Nanobody mutations against a Streptomyces DUF952 domain-containing protein

The surface this nanobody covers on its target, a DUF952 domain-containing protein from Streptomyces, has two main parts. One is a helix and the following loop near the N-terminus, and the other is a largely hydrophobic strand beside the C-terminal tail. All structures and effects on binding here are a prediction model's estimates, not measurements.

Target sequence: MLYHVVALGNWLADAHLPYAPASLAKDGSVHCSPSEEATLAAATRFHGGVTGPLVALLIDETRLDASVKWVAPAPGSPLAQAPGALFPRVLGPVNRDAVVGLMEIVRDEDGRARELVPRN

Starting nanobody: EVKLVESGGGLVQPGGSLRLSCAASGFTGPIYMMGWYRQTPGKQRDLVADISLLGGTKYGDSVKGRFTISRDNTKNTVYLQMNSLKPEDTAVYYCAASDLWNPNKKYWGQGTQVTVSS

Computed backbone of the complex, before any changes:
């Protein structure tokens, strides 16, 4: 299971097109996390300023049209907390049918992501 | 219990029009996608049209320009306006909907027959 943090409004936009976040245009990849813990860390590090609902996409790697490459986090990144930690990058747009679930990201008053919550 | 109820099917002459409606109940959260599929005997259900929560639409190639999908989020209802109907549009039309939080799980209505006959 791969996880990807996104503002709910950005996920809902253009729902009939493959999902293509800004990182795809910038570095050719969609940045994902391998675990819930890493997802919360990424949400805190990169999405603390989002004022609307924040969600994690649950991506089934076996359903992706695009290839996945596993990379080390950037040197000095808070995401590099374990030696040899690897993070998945999807090397193209995410086909919508590869997303098998969404979880809400609950943040505290300081914007720290504290929990992934299934809604249903 | 999730429930989808279709209405508006029937018999129509070629070149005629029909309007299908589907009312959804029993969803505990927002309905992500609502849409219409059709099936003829011995074939799989084909997408006719669907519409996202924010109103983005997709149409099957054979119905583009003739059919218009719309939804009313306050009533959890999806509509299909079918114009310029052809005999090849004859099928059972099924309403489908998916939940925002579990987009892989699709719910289906019982279907309504549309027959286009000269």
């Amino acid at each position: 299971m791969l996880y990807h943090v996104v503002a709910l409004g950005n996920w809902l936009a253009d729902a009939h097109l493959p999902y293509a976040p800004a990182s795809l245009a910038k570095d050719g990849s969609v940045h994902c996390s391998p675990s819930e813990e890493a997802t919360l860390a990424a949400a805190t590090r990169f999405h603390g300023g989002v004022t609307g609902p924040l969600v994690a996409l649950l991506i089934d790697e076996t359903r992706l049209d695009a290839s996945v490459k596993w990379v080390a986090p950037a040197p000095g990144s808070p995401l590099a907390q374990a030696p040899g930690a690897l993070f998945p990058r999807v090397l193209g747009p995410v086909n919508r049918d590869a997303v098998v679930g969404l979880m809400e990201i609950v943040r505290d008053e300081d914007g720290r992501a504290r929990e992934l919550v299934p809604r249903n | 219990e999730v429930k989808l109820v279709e209405s508006g099917g029937g018999l129509v002459q070629p070149g005629g029009s029909l309007r299908l409606s589907c009312a959804a109940s029993g969803f505990t959260g927002p309905i992500y996608m609502m849409g219409w599929y059709r099936q003829t005997p011995g074939k799989q259900r084909d997408l006719v049209a669907d519409i996202s929560l924010l109103g983005g639409t997709k149409y099957g190639d054979s119905v583009k320009g003739r059919f218009t999908i719309s939804r009313d989020n306050t009533k959890n209802t999806v509509y299909l306006q079918m114009n310029s109907l052809k005999p090849e549009d004859t099928a059972v039309y099924y309403c489908a909907a998916s939940d925002l939080w579990n987009p892989n799980k699709k719910y289906w209505g019982q279907g309504t027959q549309v027959t286009v006959s000269s």

Numbering runs sequentially along each chain, without an antibody scheme. At the start, CDR1 and CDR2 cover target Trp11 and Leu12 in the helix and His16 in the loop, while CDR3 lies along the target strand from Val100 to Glu104. Each mutant is made from the current lead, the best design so far, and compared with it.

Mutant 1. With Tyr32 to Met in CDR1 and Trp101 to Glu in CDR3, the nanobody is predicted to bind far less strongly than the starting design. Tyr32 rests on target Trp11 and Leu12, while Trp101 covers target Val55, Leu102 to Glu104 and the tail. The mutant cannot be placed reliably. A carboxylate probably suits this hydrophobic patch poorly, but either mutation could be responsible.

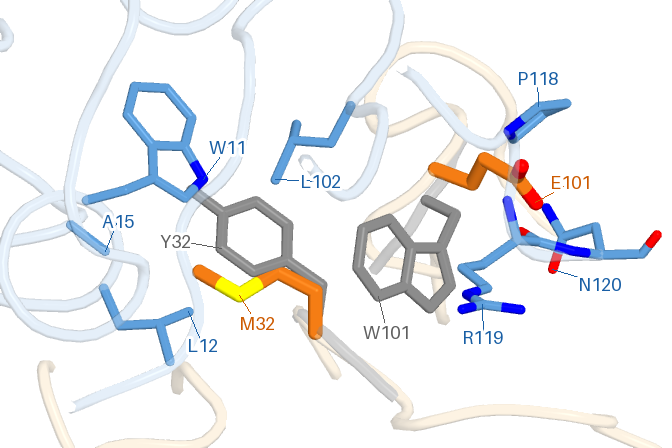
Tyr32 to Met and Trp101 to Glu overlaid on the earlier pose near target Trp11, Leu12 and Leu102, with old side chains gray, new ones orange and target residues blue. Dashes in these pictures mark polar contacts in a single prediction; the description keeps to bonds found in a majority of the models.

Mutant 2. With Met33 to Phe introduced in CDR1, predicted affinity falls sharply. Met33 lies against target His16, and the mutant has no dependable pose. A rigid ring may not fit where the flexible methionine does.

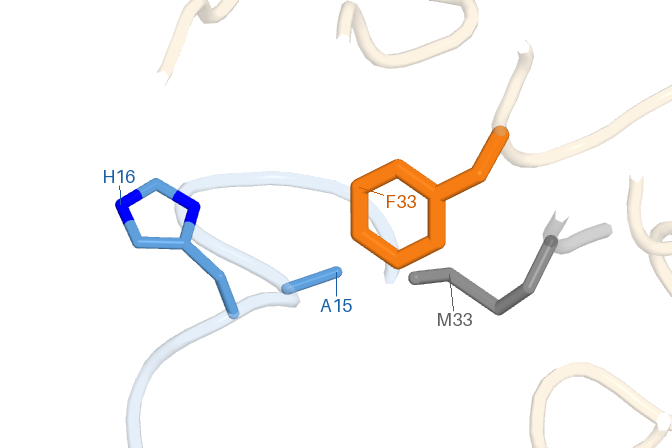
Met33 to Phe, with target Ala15 and His16.

Mutant 3. After Asp50 to Gly in CDR2, modelled binding deteriorates greatly. Glycine removes the carboxylate that hydrogen-bonds to target His16, and the binder's placement becomes uncertain. The cost may lie in that bond or in the support Asp50 gives to the nanobody's own structure.

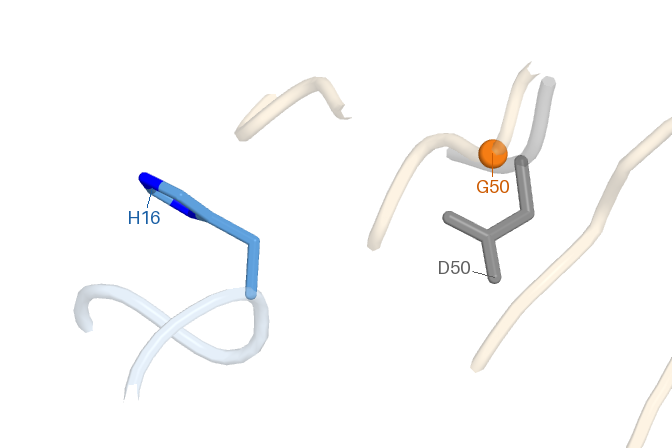
Asp50 to Gly, with target His16.

Mutant 4. The combination of Thr28 to Ser in CDR1 and Asp50 to Leu is expected to bind much less strongly than the current lead. Thr28 only grazes target Asn120, and no trustworthy complex emerges for the mutant. Leucine, like glycine, lacks the polar group of Asp50, which makes that position the likelier cause, though Ser28 is not tested alone.

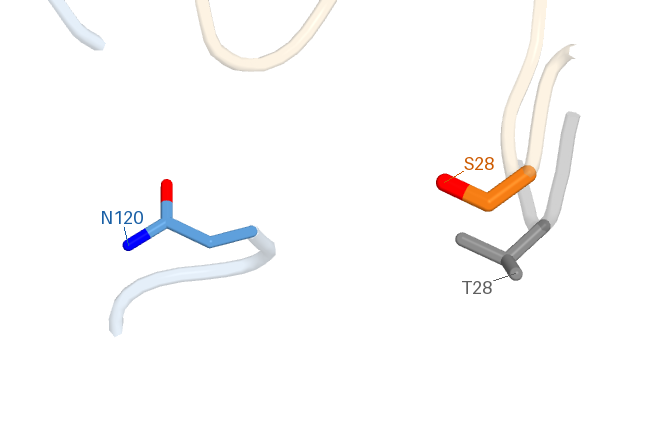
Thr28 to Ser, with target Asn120.

Mutant 5. With Ser52 to Tyr in CDR2, computed affinity rises, and this mutant becomes the current lead. Serine scarcely reaches target Ala15 and His16, whereas tyrosine packs against both, presumably because its ring spans the gap. Binder Met33 and Lys58 lose their packing on His16, and Asp50 loses its hydrogen bond to it, so that bond appears dispensable once the ring is present.

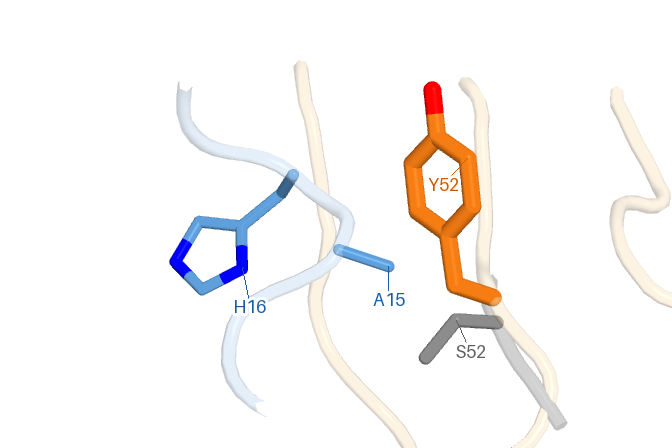
Ser52 to Tyr, with target Ala15 and His16.

Mutant 6. After Asn102 to Gln in CDR3, predicted binding improves, and the mutation is kept alongside Tyr52. Asparagine brushes target Val100, and the longer glutamine also just reaches Asn120 in the tail. Such faint contacts do not clearly explain the gain.

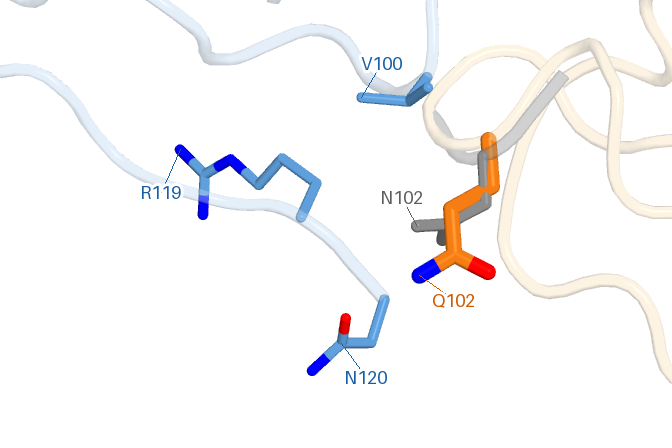
Asn102 to Gln, with target Val100, Arg119 and Asn120.

Mutant 7. The Gly29 to Ser mutant is predicted to bind about as strongly as the current lead. Neither residue holds a steady contact with the target from this CDR1 position, so the small added side chain probably has little to engage. The lead keeps Gly29.

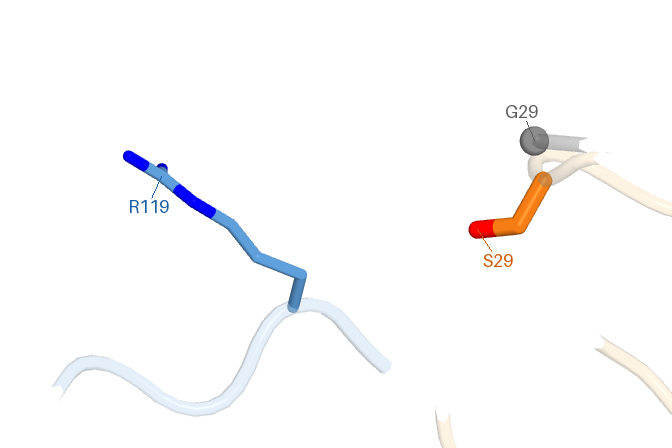
Gly29 to Ser, with target Arg119.

Mutant 8. With Lys105 to Tyr introduced in CDR3, modelled affinity drops steeply. Lys105 has no persistent contact with the target, and the mutant's position is unresolved, so contacts do not explain the loss. An indirect effect on the shape of CDR3 is possible.

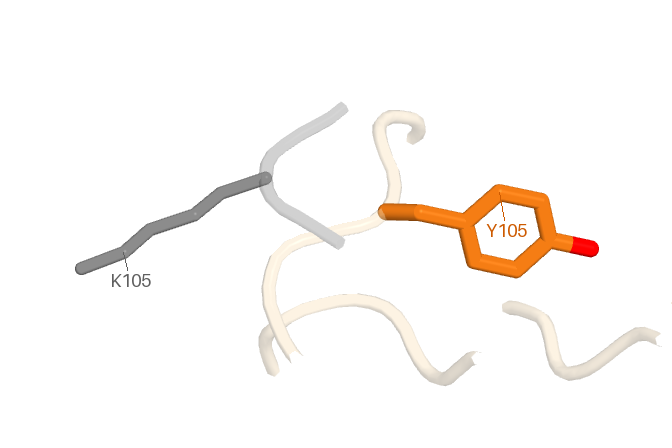
Lys105 to Tyr overlaid on the earlier pose, with no target residue near enough to draw.

Mutant 9. After Pro30 to Asp in CDR1 and Gly56 to Ser in CDR2, computed binding improves, and both mutations join the current lead. Gly56 only skims target His16, while Ser56 packs against it and forms a hydrogen bond. Position 30 makes no lasting target contact before or after. The new bond is a plausible source of the gain, but replacing proline could also alter CDR1, and the two effects are not separated.

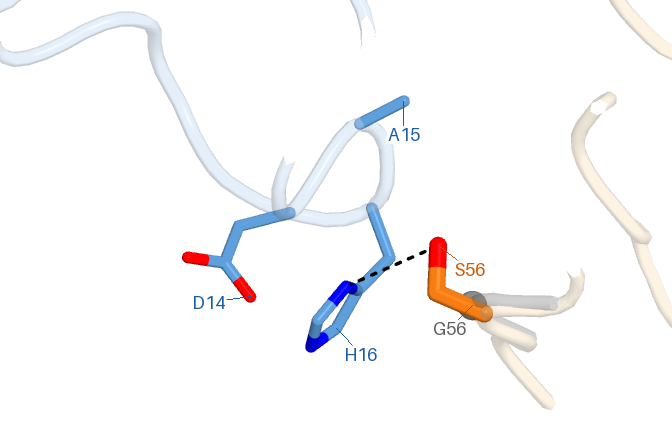
Gly56 to Ser, with target Asp14, Ala15 and His16.

Mutant 10. Carrying Tyr52 to Gln and Trp101 to Glu, the nanobody is expected to bind far less strongly than the current lead. Tyr52 covers target Ala15 and His16, while Trp101 packs along the strand and forms a backbone-to-backbone hydrogen bond with target Leu102. No reliable pose remains, perhaps because both parts of the site lose an aromatic partner at once.

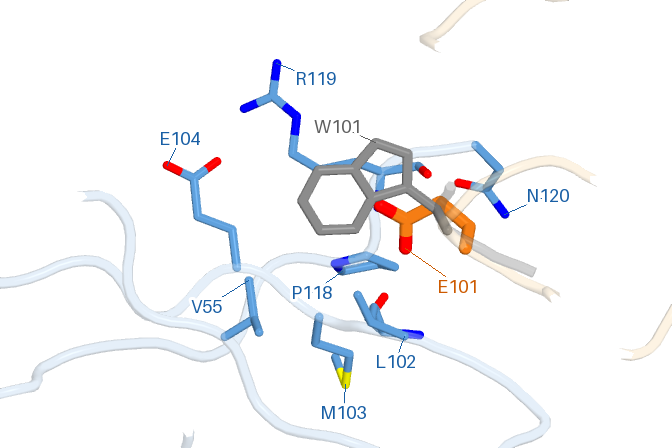
Trp101 to Glu overlaid on the earlier pose, with target Val55, Leu102, Met103 and Glu104.

Mutant 11. With Tyr52 to Gly and Gln102 to Arg, predicted affinity falls. Glycine gives up the packing on target Ala15 and His16, although binder Ser56 gains a hydrogen bond to the Ala15 backbone. Arg102, like the glutamine, lightly touches target Val100, Gly101 and Asn120. The missing ring seems the likelier cause, though this pair alone cannot establish it.

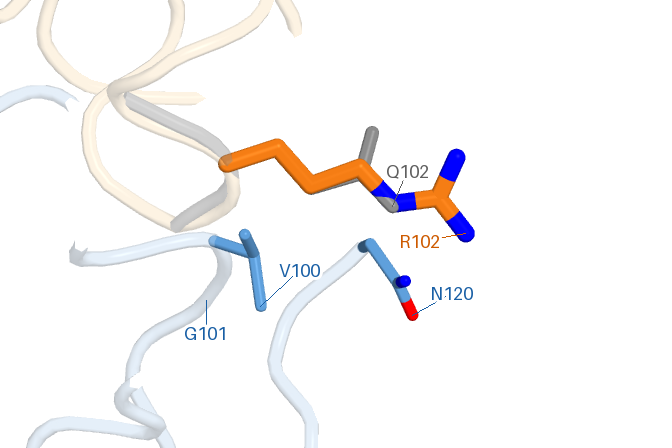
Gln102 to Arg, with target Val100, Gly101 and Asn120.

Mutant 12. After Gln102 to Arg alone, modelled binding remains comparable, and the lead retains Gln102. Arginine still grazes target Val100 and Gly101 but no longer reaches Asn120. This peripheral position appears to accept either long polar side chain, which points to Tyr52 to Gly as the costly change in mutant 11.

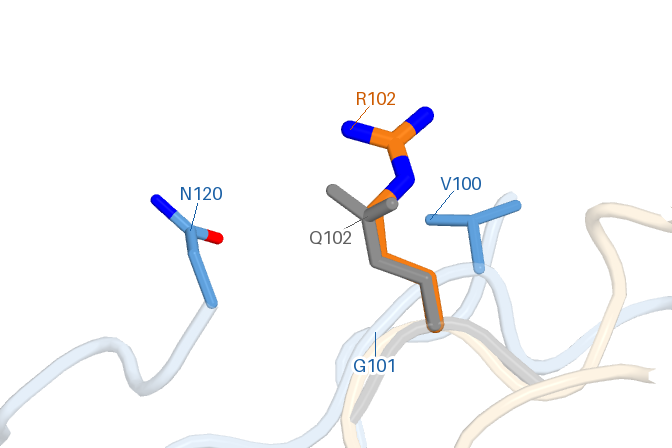
Gln102 to Arg, beside target Val100, Gly101 and Asn120.

Mutant 13. The pairing of Tyr52 to Ser with Gln102 to Arg is predicted to bind much less strongly than the current lead. Ser52 hardly meets target Ala15 and His16, binder Ser56 stops packing on His16, and Arg102 makes only glancing contacts. Since arginine alone is tolerated, losing the ring probably drives the decline. Serine may fare worse than glycine because of the differing effects on Ser56.

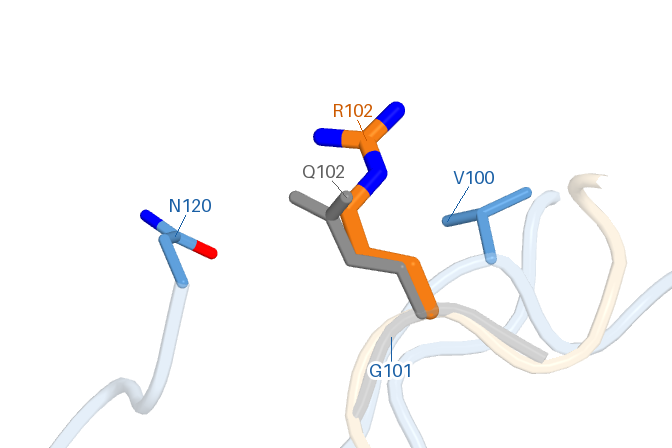
Gln102 to Arg, near target Val100, Gly101 and Asn120.

Mutant 14. With Tyr32 to Asp and Trp101 to Glu introduced, computed affinity falls a long way. In the current lead, Tyr32 sits on target Trp11, Leu12 and Ala15, and Trp101 on the strand. The mutant has no well-defined placement. Burying acidic groups against these mostly nonpolar surfaces is probably costly, but each mutation's share is unknown.

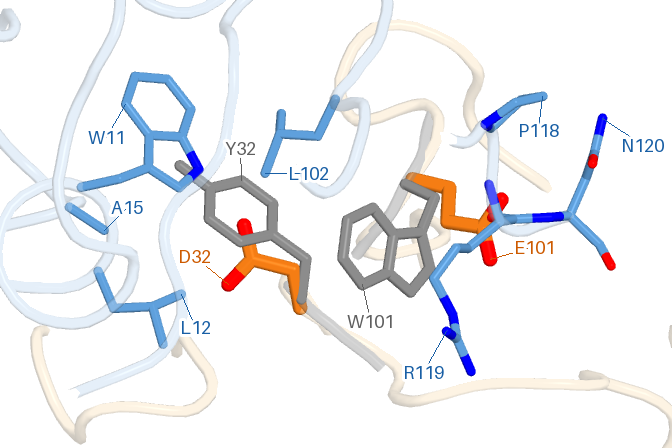
Tyr32 to Asp and Trp101 to Glu overlaid on the earlier pose, with target Trp11, Leu12, Ala15 and Leu102.

Mutant 15. After Tyr32 to Arg in CDR1 and Leu54 to Phe in CDR2, predicted binding deteriorates severely. Both original residues press on target Leu12, and the new contacts cannot be assigned with confidence. Added charge, added bulk or both may spoil the fit around the helix.

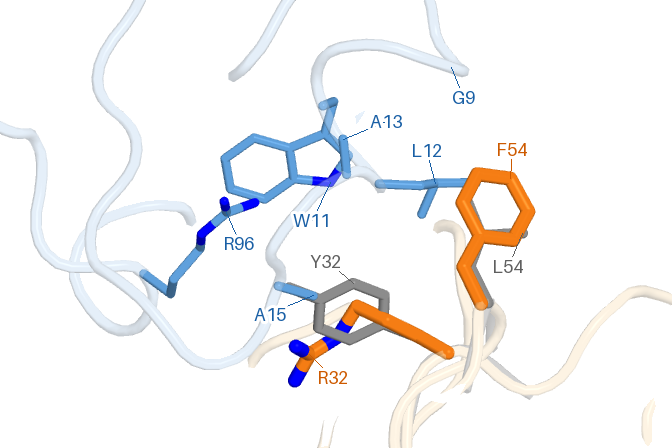
Tyr32 to Arg and Leu54 to Phe, with target Trp11, Leu12, Ala15 and Arg96.

Mutant 16. The Trp101 to Val mutant is expected to bind far less strongly than the current lead. Tryptophan reaches across target Val55, Leu102, Met103, Glu104 and Arg119, and with valine no convincing complex is found. This single mutation suggests that hydrophobicity alone is insufficient and that the broad indole ring matters.

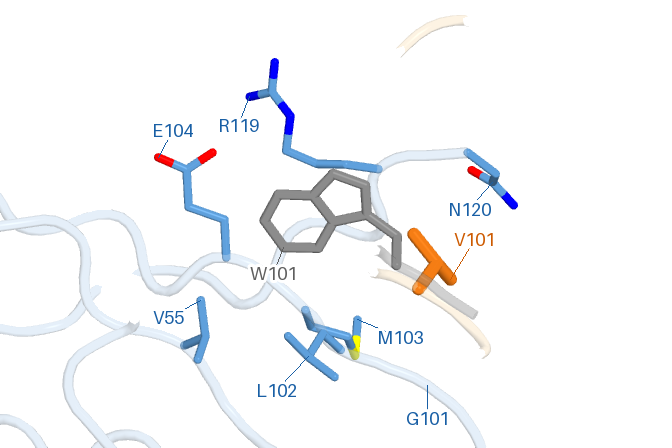
Trp101 to Val overlaid on the earlier pose, with target Val55, Leu102, Met103, Glu104 and Arg119.

Mutant 17. With Leu53 to Arg in CDR2, modelled affinity falls sharply. Leu53 lies against target Leu12, and the mutant's pose is uncertain. A long, charged side chain is probably a poor substitute in this leucine-to-leucine contact.

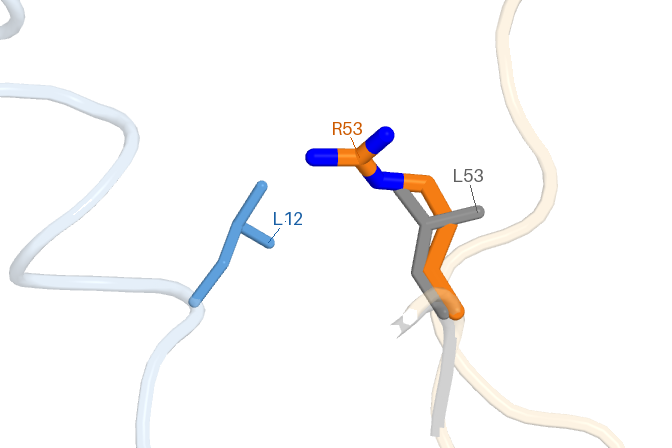
Leu53 to Arg overlaid on the earlier pose, with target Leu12.

The best design overall is mutant 9, which carries Pro30 to Asp, Ser52 to Tyr, Gly56 to Ser and Asn102 to Gln. It is predicted to bind far better than the starting nanobody, and its interface is modelled with confidence.

Final sequence: EVKLVESGGGLVQPGGSLRLSCAASGFTGDIYMMGWYRQTPGKQRDLVADIYLLGSTKYGDSVKGRFTISRDNTKNTVYLQMNSLKPEDTAVYYCAASDLWQPNKKYWGQGTQVTVSS

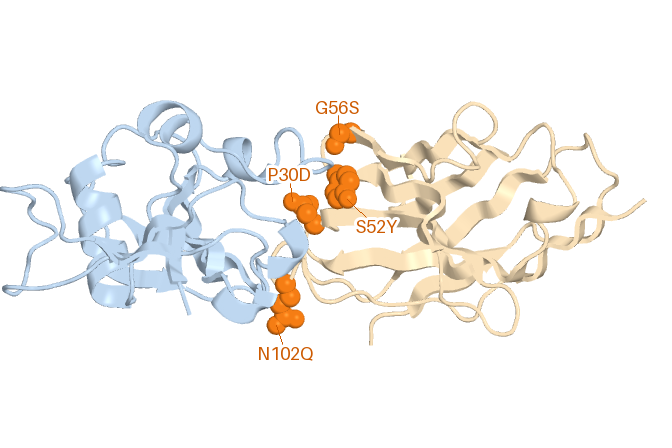
The whole final complex, with the target pale blue, the binder pale orange and side chains that differ from the start as orange spheres.

On the target's strand, the predictions favor a large aromatic side chain, binder Trp101, with its backbone hydrogen-bonded to target Leu102. Around it, binder Leu100 meets target Leu8, Pro103 covers target Val99, Gly101 and Leu102, and Asn104 rests on target Asp97, although these binder positions are untested. At the target's Ala15 and His16, they favor the ring of binder Tyr52, probably helped by a small hydrogen-bonding residue, Ser56. Around target Leu12, they favor keeping the aromatic and aliphatic cluster of binder Tyr32, Leu53 and Leu54. Binder position 102 suits a long polar side chain, glutamine or arginine.

The predictions argue against shrinking binder positions 52 or 101 and against placing charge on the hydrophobic patches, although only Leu53 to Arg tests such a charge alone. They also favor leaving binder Met33, Asp50 and Lys105 in place: none is a main contact in the final interface, yet every mutant that replaces one is predicted to bind far worse.